Single changes to a minibinder against a RecO N-terminal domain-containing protein

The target is the DNA replication/recombination mediator RecO N-terminal domain-containing protein from the Patescibacteria group.

Target sequence: MATYQTNAIVLKREDIFEADRIYSLYTEDFGQVKAIAGSVRKINAKLSGHLEPFNIVWVELATKKNGDLFITTALSYQKFLSQNTLPAQAALFAKMADFTCFMLKGSQKDEMLWSYILESFSKADKIEVDNDPPERLASSSRAGEFLNAYKSDFIKIMGFGDNLEEALWYNY

Starting binder sequence: MSKKFLKHLERFINKAEEAKEEGSEVGKEAIADIAKALLDNAEKTGESEEAKDILRRFAEGFDEEALEEAKELYKRLKSQ

Predicted structure:
Amino acid sequence: MATYQTNAIVLKREDIFEADRIYSLYTEDFGQVKAIAGSVRKINAKLSGHLEPFNIVWVELATKKNGDLFITTALSYQKFLSQNTLPAQAALFAKMADFTCFMLKGSQKDEMLWSYILESFSKADKIEVDNDPPERLASSSRAGEFLNAYKSDFIKIMGFGDNLEEALWYNY
Amino acid sequence: MSKKFLKHLERFINKAEEAKEEGSEVGKEAIADIAKALLDNAEKTGESEEAKDILRRFAEGFDEEALEEAKELYKRLKSQ
């Protein structure tokens, strides 16, 4: 059984049965992977707080012979959702994560993209989305504008917008 | 016509198929955004009106007929 360690961002959680969960992780070292945390190991409850969507985590992953990945350790060092997170900001994170998960299926290690995604989630955490005059509630547009810029720049980084060197294309 | 455009078109078709199979509104919106970027590039590189029309239709909304046309265009360009 091989083990690996990497930093990752939790993009998506899918609940299976009573306590089993599949996590979509965008990892610094291996691109996007799916990994399992289940009640079978009795450590799922300890892991769940660290593996909340959009957390940035350090994880240890273990492989079975069939290639399935299991999360054996997880330690969050950045959390974006809390009881104080406003609905518009939570929606922004969810839309960014959904877009990222869609775009990076089958992806590999990409240091530039890793840095971009982490920086973008950190920036999204700092934007003000509420408690403003009505034109800044229309600036729920502010979250929408951020999301659109995130998607636009993401697409350019992946080479669709003619802003990246041709070598990036050979990796996809 | 260009090697770069052919690679973009292949990637675009593959992502568009993923969006179609998932039935994902996020994916379909992403495809429209990608199409807009590719259309801008296609206009700058002088790609055919056929290629630009396909991308324009995707930029306006996910279009399954345009997807089939994109696949046929890809096959023709690859065979050259």

All structures and effects reported here come from computational prediction, and none has been measured.

(1) With I34->Y, the binder is likely to hold the target about as tightly as the starting design. In the binder's second helix, I34 rests against target residues M103, I155 and F160. Tyrosine keeps M103 and I155 but exchanges F160 for M158, and the binder shifts on the target. Binder D33 and A37 now pack against target K151 and I155, respectively, while binder L38 loses F160. The larger ring appears to be accommodated by a rearrangement whose gains and losses cancel. The starting sequence remains the working design.

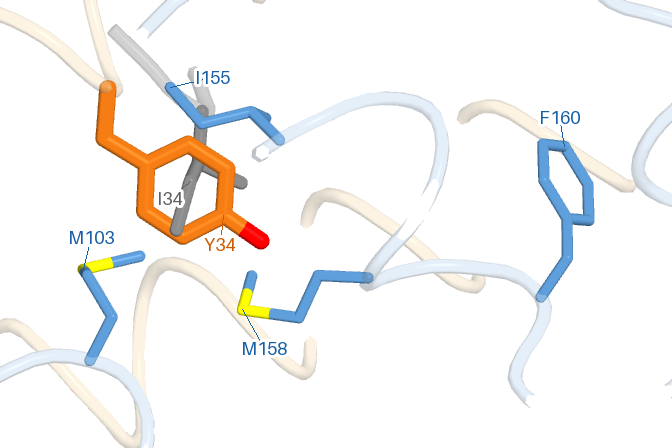
The I34->Y change beside target M103, I155, M158 and F160, with the old side chain in gray, the new one in orange and target residues in blue. These views use one predicted model apiece and draw its polar contacts as dashes; some don't hold up in repeat predictions, and the text doesn't count them.

(2) The A19->V variant shows reduced predicted binding to the target. Position 19, in the binder's first helix, touches target F102 as either alanine or valine, so the added bulk finds no new partner. Further along that helix, binder H8 loses target W169 and binder R11 loses target Y172. Valine branches close to the backbone and suits a helix less well than alanine, and it may disturb a close fit against the F102 ring. A19 is kept.

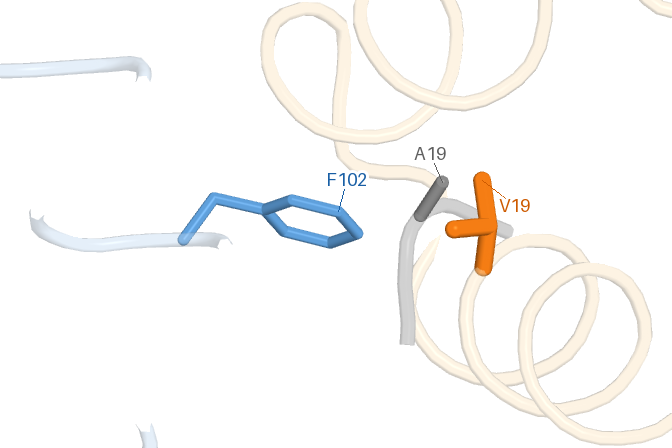
The A19->V change beside target F102.

(3) For this binder, A30->Y is predicted to hinder binding. A30, in the second helix, lies against target F99 and F102. Tyrosine retains both and adds packing and a hydrogen bond with target D98, yet binder H8 and R11 lose target W169, and R11 also loses target Y172. A plausible reading is that a large ring here alters the seating of the binder, at a cost to the far end of the interface that outweighs the local gain. The change is dropped.

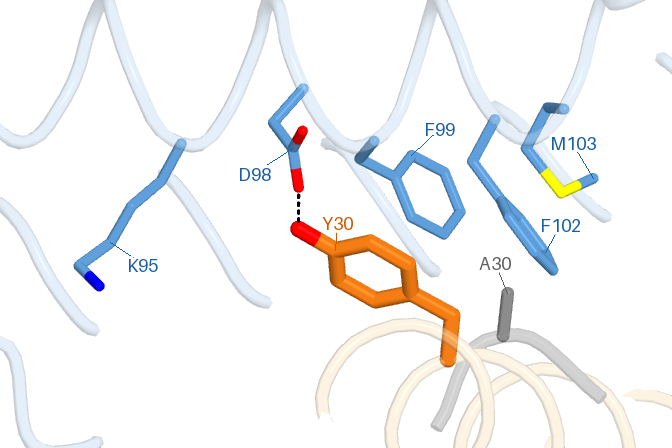
The A30->Y change with target K95, D98, F99, F102 and M103.

(4) With H8->R, the binder is likely tighter than the working design. In the first helix, histidine packs against target W169. Arginine instead lies along target F160, hydrogen-bonds to the backbone of G161 and forms salt bridges with D162 and E166. Elsewhere, binder E22 gains packing against target K105, and binder R11 gives up target W169 and Y172. Arginine seems well matched to this loop and the acidic residues around it, since its long stem can cover a nonpolar surface while its charged tip donates hydrogen bonds. This variant becomes the working design.

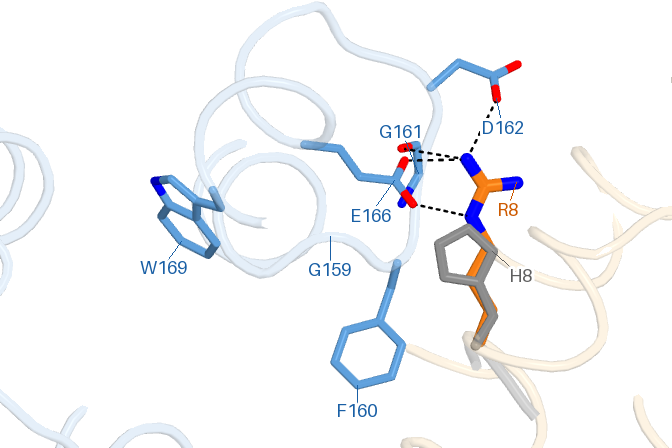
The H8->R change with target G159, F160, G161, D162, E166 and W169.

(5) The V26->T variant shows essentially unchanged predicted binding. Both side chains, early in the binder's second helix, sit against target D98. Threonine has nearly the shape of valine, with a hydroxyl in place of a methyl group, but that hydroxyl makes no steady hydrogen bond to the aspartate. Similar shape probably accounts for the similar result, and V26 stays.

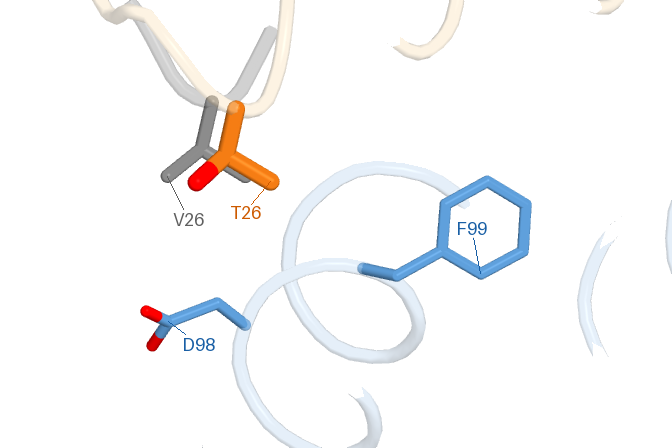
The V26->T change beside target D98 and F99.

(6) For this binder, K7->L is predicted to be neutral. K7, in the first helix, hydrogen-bonds to target Y170 in the starting design but has no steady partner in the working design. Leucine finds a nonpolar contact with target W169, while binder R8 loses its salt bridge to target E166. The two effects may offset each other, or both may be minor. The change is not carried forward.

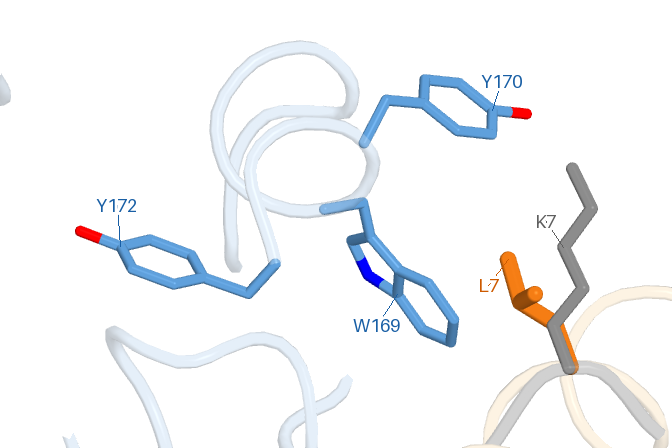
The K7->L change near target W169, Y170 and Y172.

(7) With K44->R, the binder is expected to be on par with the working design. The lysine, in the second helix, only grazes target D162, whereas arginine forms a salt bridge with it. Binder R8 again loses target E166. Charge pairs exposed to water often contribute little, and exchanging one for another appears to bring no net benefit here. K44 is retained.

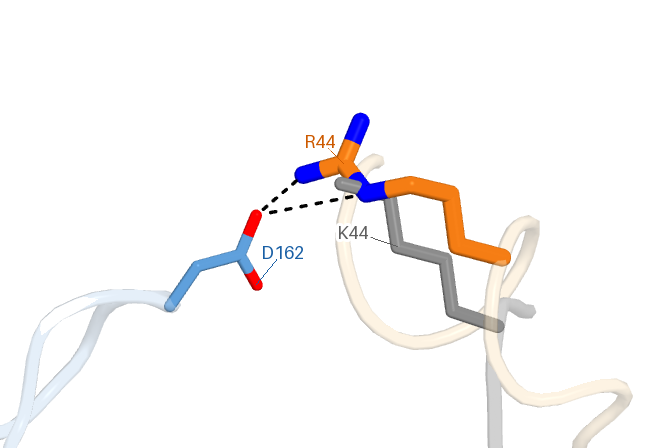
The K44->R change beside target D162.

(8) The A19->W variant binds the target less well in the prediction. Despite its size, tryptophan contacts only target F102, as alanine does. Binder K4 gains a salt bridge with target E166, but binder E22, a helical turn from the change, no longer packs against target K105. Both valine and tryptophan fare worse than alanine, which suggests that there is little spare room beside F102. The working design keeps A19.

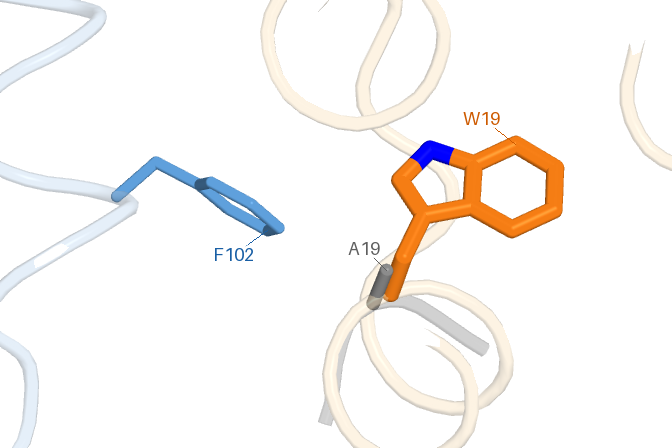
The A19->W change beside target F102.

(9) For this binder, I31->W is predicted to hinder binding severely. I31, in the second helix, packs against target F102, but tryptophan makes no steady contact with the target at all. The salt bridge from binder R8 to target E166 and the packing of binder E22 against target K105 also disappear. The bulky indole probably cannot fit the space that isoleucine fills, and may disturb how the binder's helices sit together around F102. I31 stays.

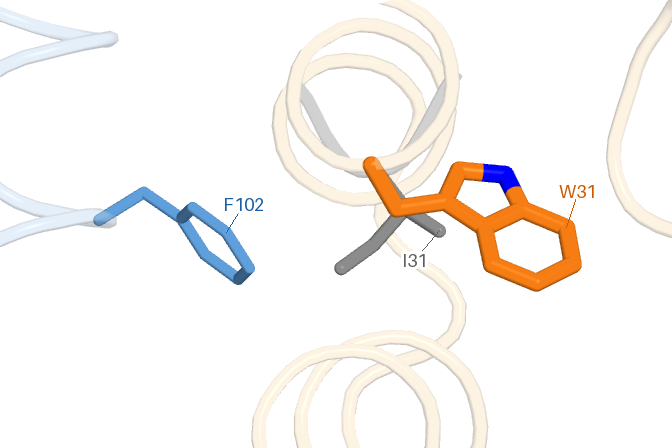
The I31->W change near target F102.

(10) With K15->Y, the binder is likely to hold the target more tightly than the working design. From the first helix, K15 packs against target F102 and M103 and hydrogen-bonds to the backbone of both. Tyrosine keeps that packing and the hydrogen bond to M103, loses the bond to F102, and extends its contact to target F160. Binder R8 loses its salt bridge to target E166. The gain plausibly arises because an aromatic ring covers this hydrophobic patch better than a flexible, charged lysine, while the hydroxyl can still satisfy the backbone. Y15 joins R8 in the working design.

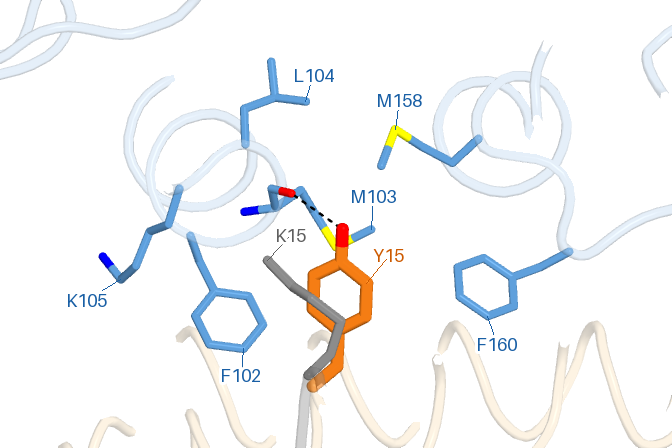
The K15->Y change with target F102, M103, L104, K105, M158 and F160.

(11) The K7->Y variant shows no clear change in predicted binding. Neither lysine nor tyrosine makes a steady contact with the target from this site on the first helix, although target W169 is nearby. Together with the leucine result, this suggests that position 7 is peripheral and tolerates quite different side chains. K7 remains.

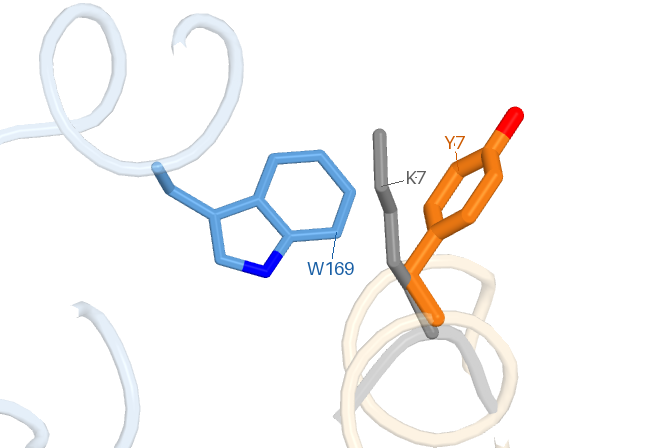
The K7->Y change near target W169.

(12) For this binder, F58->L is expected to neither help nor hinder binding. The position lies in the third helix, and neither residue has a steady contact with the target. Any effect would presumably act through the binder's own fold, which seems to accept the smaller hydrophobic side chain. The working design keeps F58.

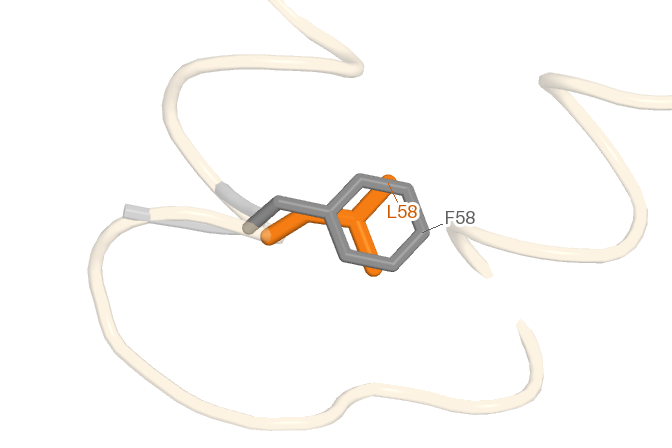
The F58->L change, with no target residue close enough to be drawn.

(13) With R11->G, the binder is likely about as tight as the working design. R11, in the first helix, hydrogen-bonds to the backbone of target M158 and packs against F160. Glycine has no side chain and retains only a marginal contact with F160. The lost contacts would suggest a penalty and do not explain the result. It may be that binder R8 and Y15, which also cover target F160, make R11 dispensable. The change is not adopted.

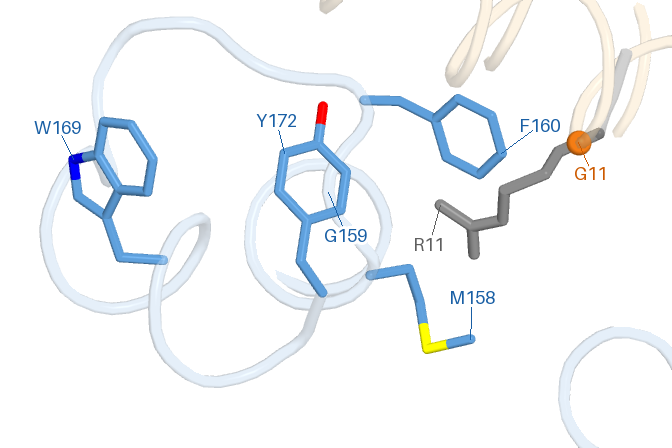
The R11->G change with target M158, G159, F160, W169 and Y172.

(14) The E22->D variant leaves predicted binding about where it was. E22, in the binder's first helix, forms a salt bridge with target K105. Aspartate carries the same charge on a shorter side chain, loses the bridge and merely brushes target F102. This charge pair therefore appears to contribute little. E22 is kept.

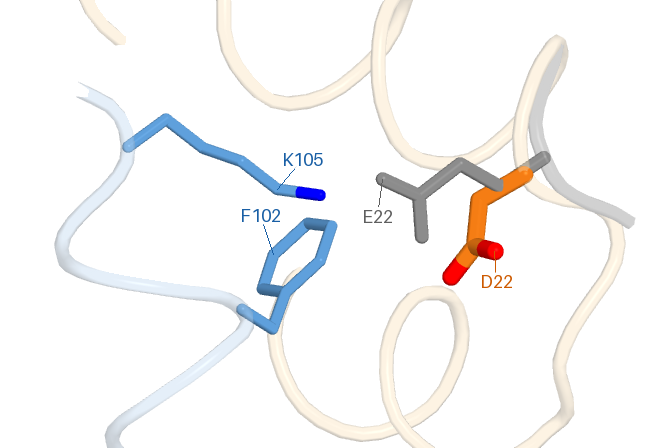
The E22->D change beside target F102 and K105.

(15) For this binder, R11->L has no appreciable predicted effect. Leucine preserves the packing against target F160 but cannot hydrogen-bond to the M158 backbone, and the neighboring binder residue F12 gains a contact with F160. Since arginine, glycine and leucine all perform alike, neither the charge nor the hydrogen bond at position 11 seems necessary in this design. R11 stays.

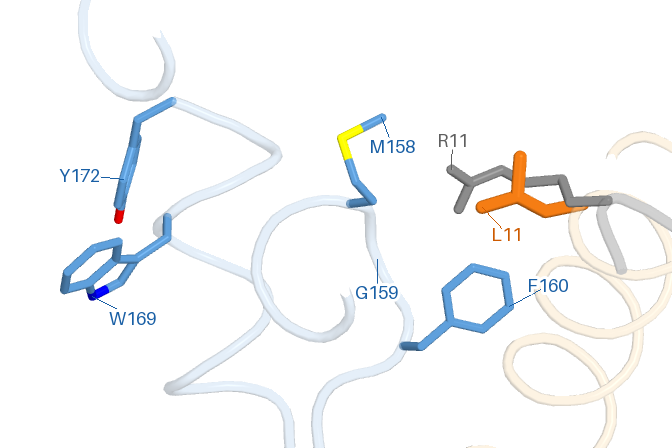
The R11->L change with target M158, G159, F160, W169 and Y172.

(16) With E18->L, the binder is expected to match the working design. Glutamate and leucine both pack against target F102 and K105 from the first helix. The contact probably depends on the carbon portion of the side chain, which either residue supplies, so removing the charge makes little difference. The change is set aside.

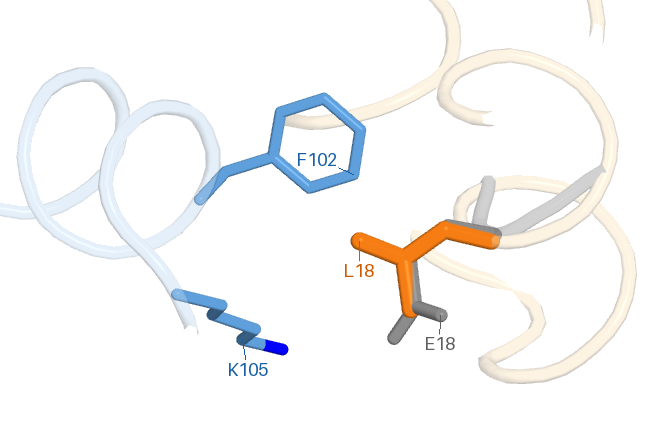
The E18->L change beside target F102 and K105.

(17) The N41->T variant shows similar predicted binding to the working design. Asparagine, in the binder's second helix, makes only a glancing contact with target D162. Threonine skims target F160, G161 and D162 without engaging any of them firmly. Both small polar residues seem to sit at the margin of the interface, and N41 is retained.

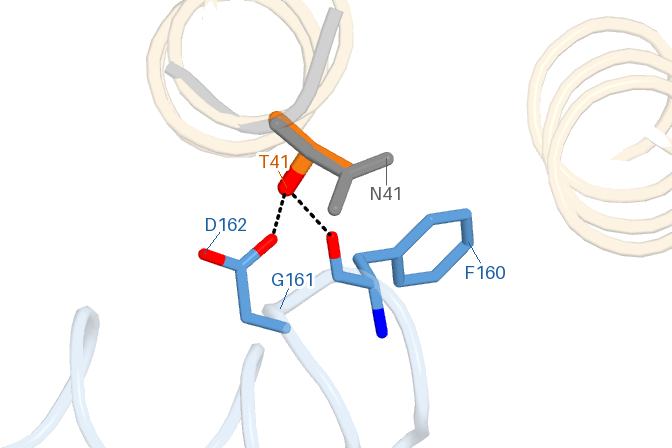
The N41->T change near target F160, G161 and D162.

(18) For this binder, D33->W is predicted to be binding-neutral. D33, in the second helix, packs against target K151 and forms a salt bridge with it. Tryptophan gives up the charge pair and spreads across target N148, K151, S152 and I155, while binder R8 picks up a salt bridge to target D162. The broader contact, much of it with polar residues, may simply compensate for the lost bridge. D33 stays.

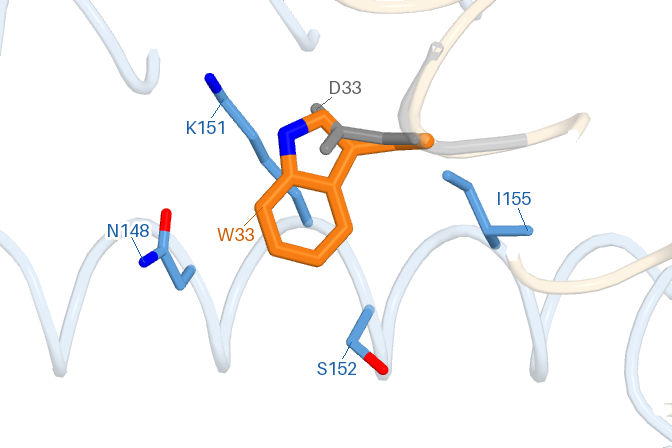
The D33->W change with target N148, K151, S152 and I155.

The best design overall carries H8->R + K15->Y. It is predicted to bind better than the starting design, and its interface is modelled with confidence.

Final binder sequence: MSKKFLKRLERFINYAEEAKEEGSEVGKEAIADIAKALLDNAEKTGESEEAKDILRRFAEGFDEEALEEAKELYKRLKSQ

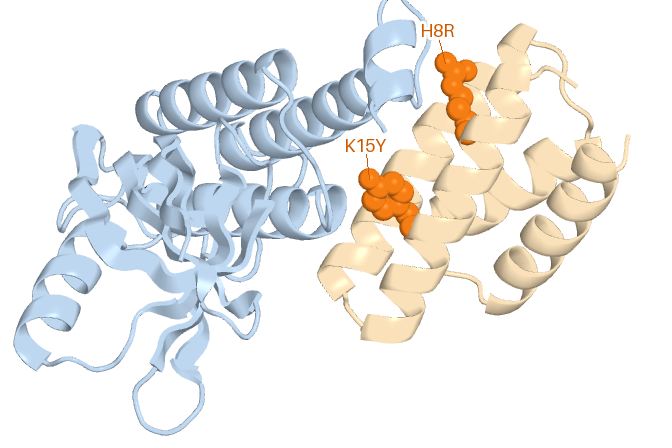
The whole final complex, with the target in pale blue, the binder in pale orange and the side chains that differ from the start as orange spheres.

The predictions favor a binder whose first two helices cover the hydrophobic surface formed by target F99, F102, M103, I155 and F160. At binder position 15 they favor tyrosine, which spans target F102, M103 and F160 and hydrogen-bonds to the M103 backbone. At position 8 they favor arginine, which in the final model lies on target F160 and hydrogen-bonds to the backbone of G159 and G161. Its salt bridges come and go between models, so the fit to this loop is probably the more dependable feature. Binder I34 and L38 complete the nonpolar cover, with tyrosine tolerated at position 34 and position 38 untested.

Around target F102, the predictions favor compact side chains, namely alanine at binder positions 19 and 30 and isoleucine at 31. Added bulk is the thing to avoid there, above all tryptophan at 31. Binder positions 7, 11, 18, 22, 26, 33, 41, 44 and 58 accept the replacements tried, and an extra salt bridge or broader packing at the edge of the interface brings no predicted gain. The modelled improvements come from side chains that combine packing on target F160 with hydrogen bonds to the nearby target backbone.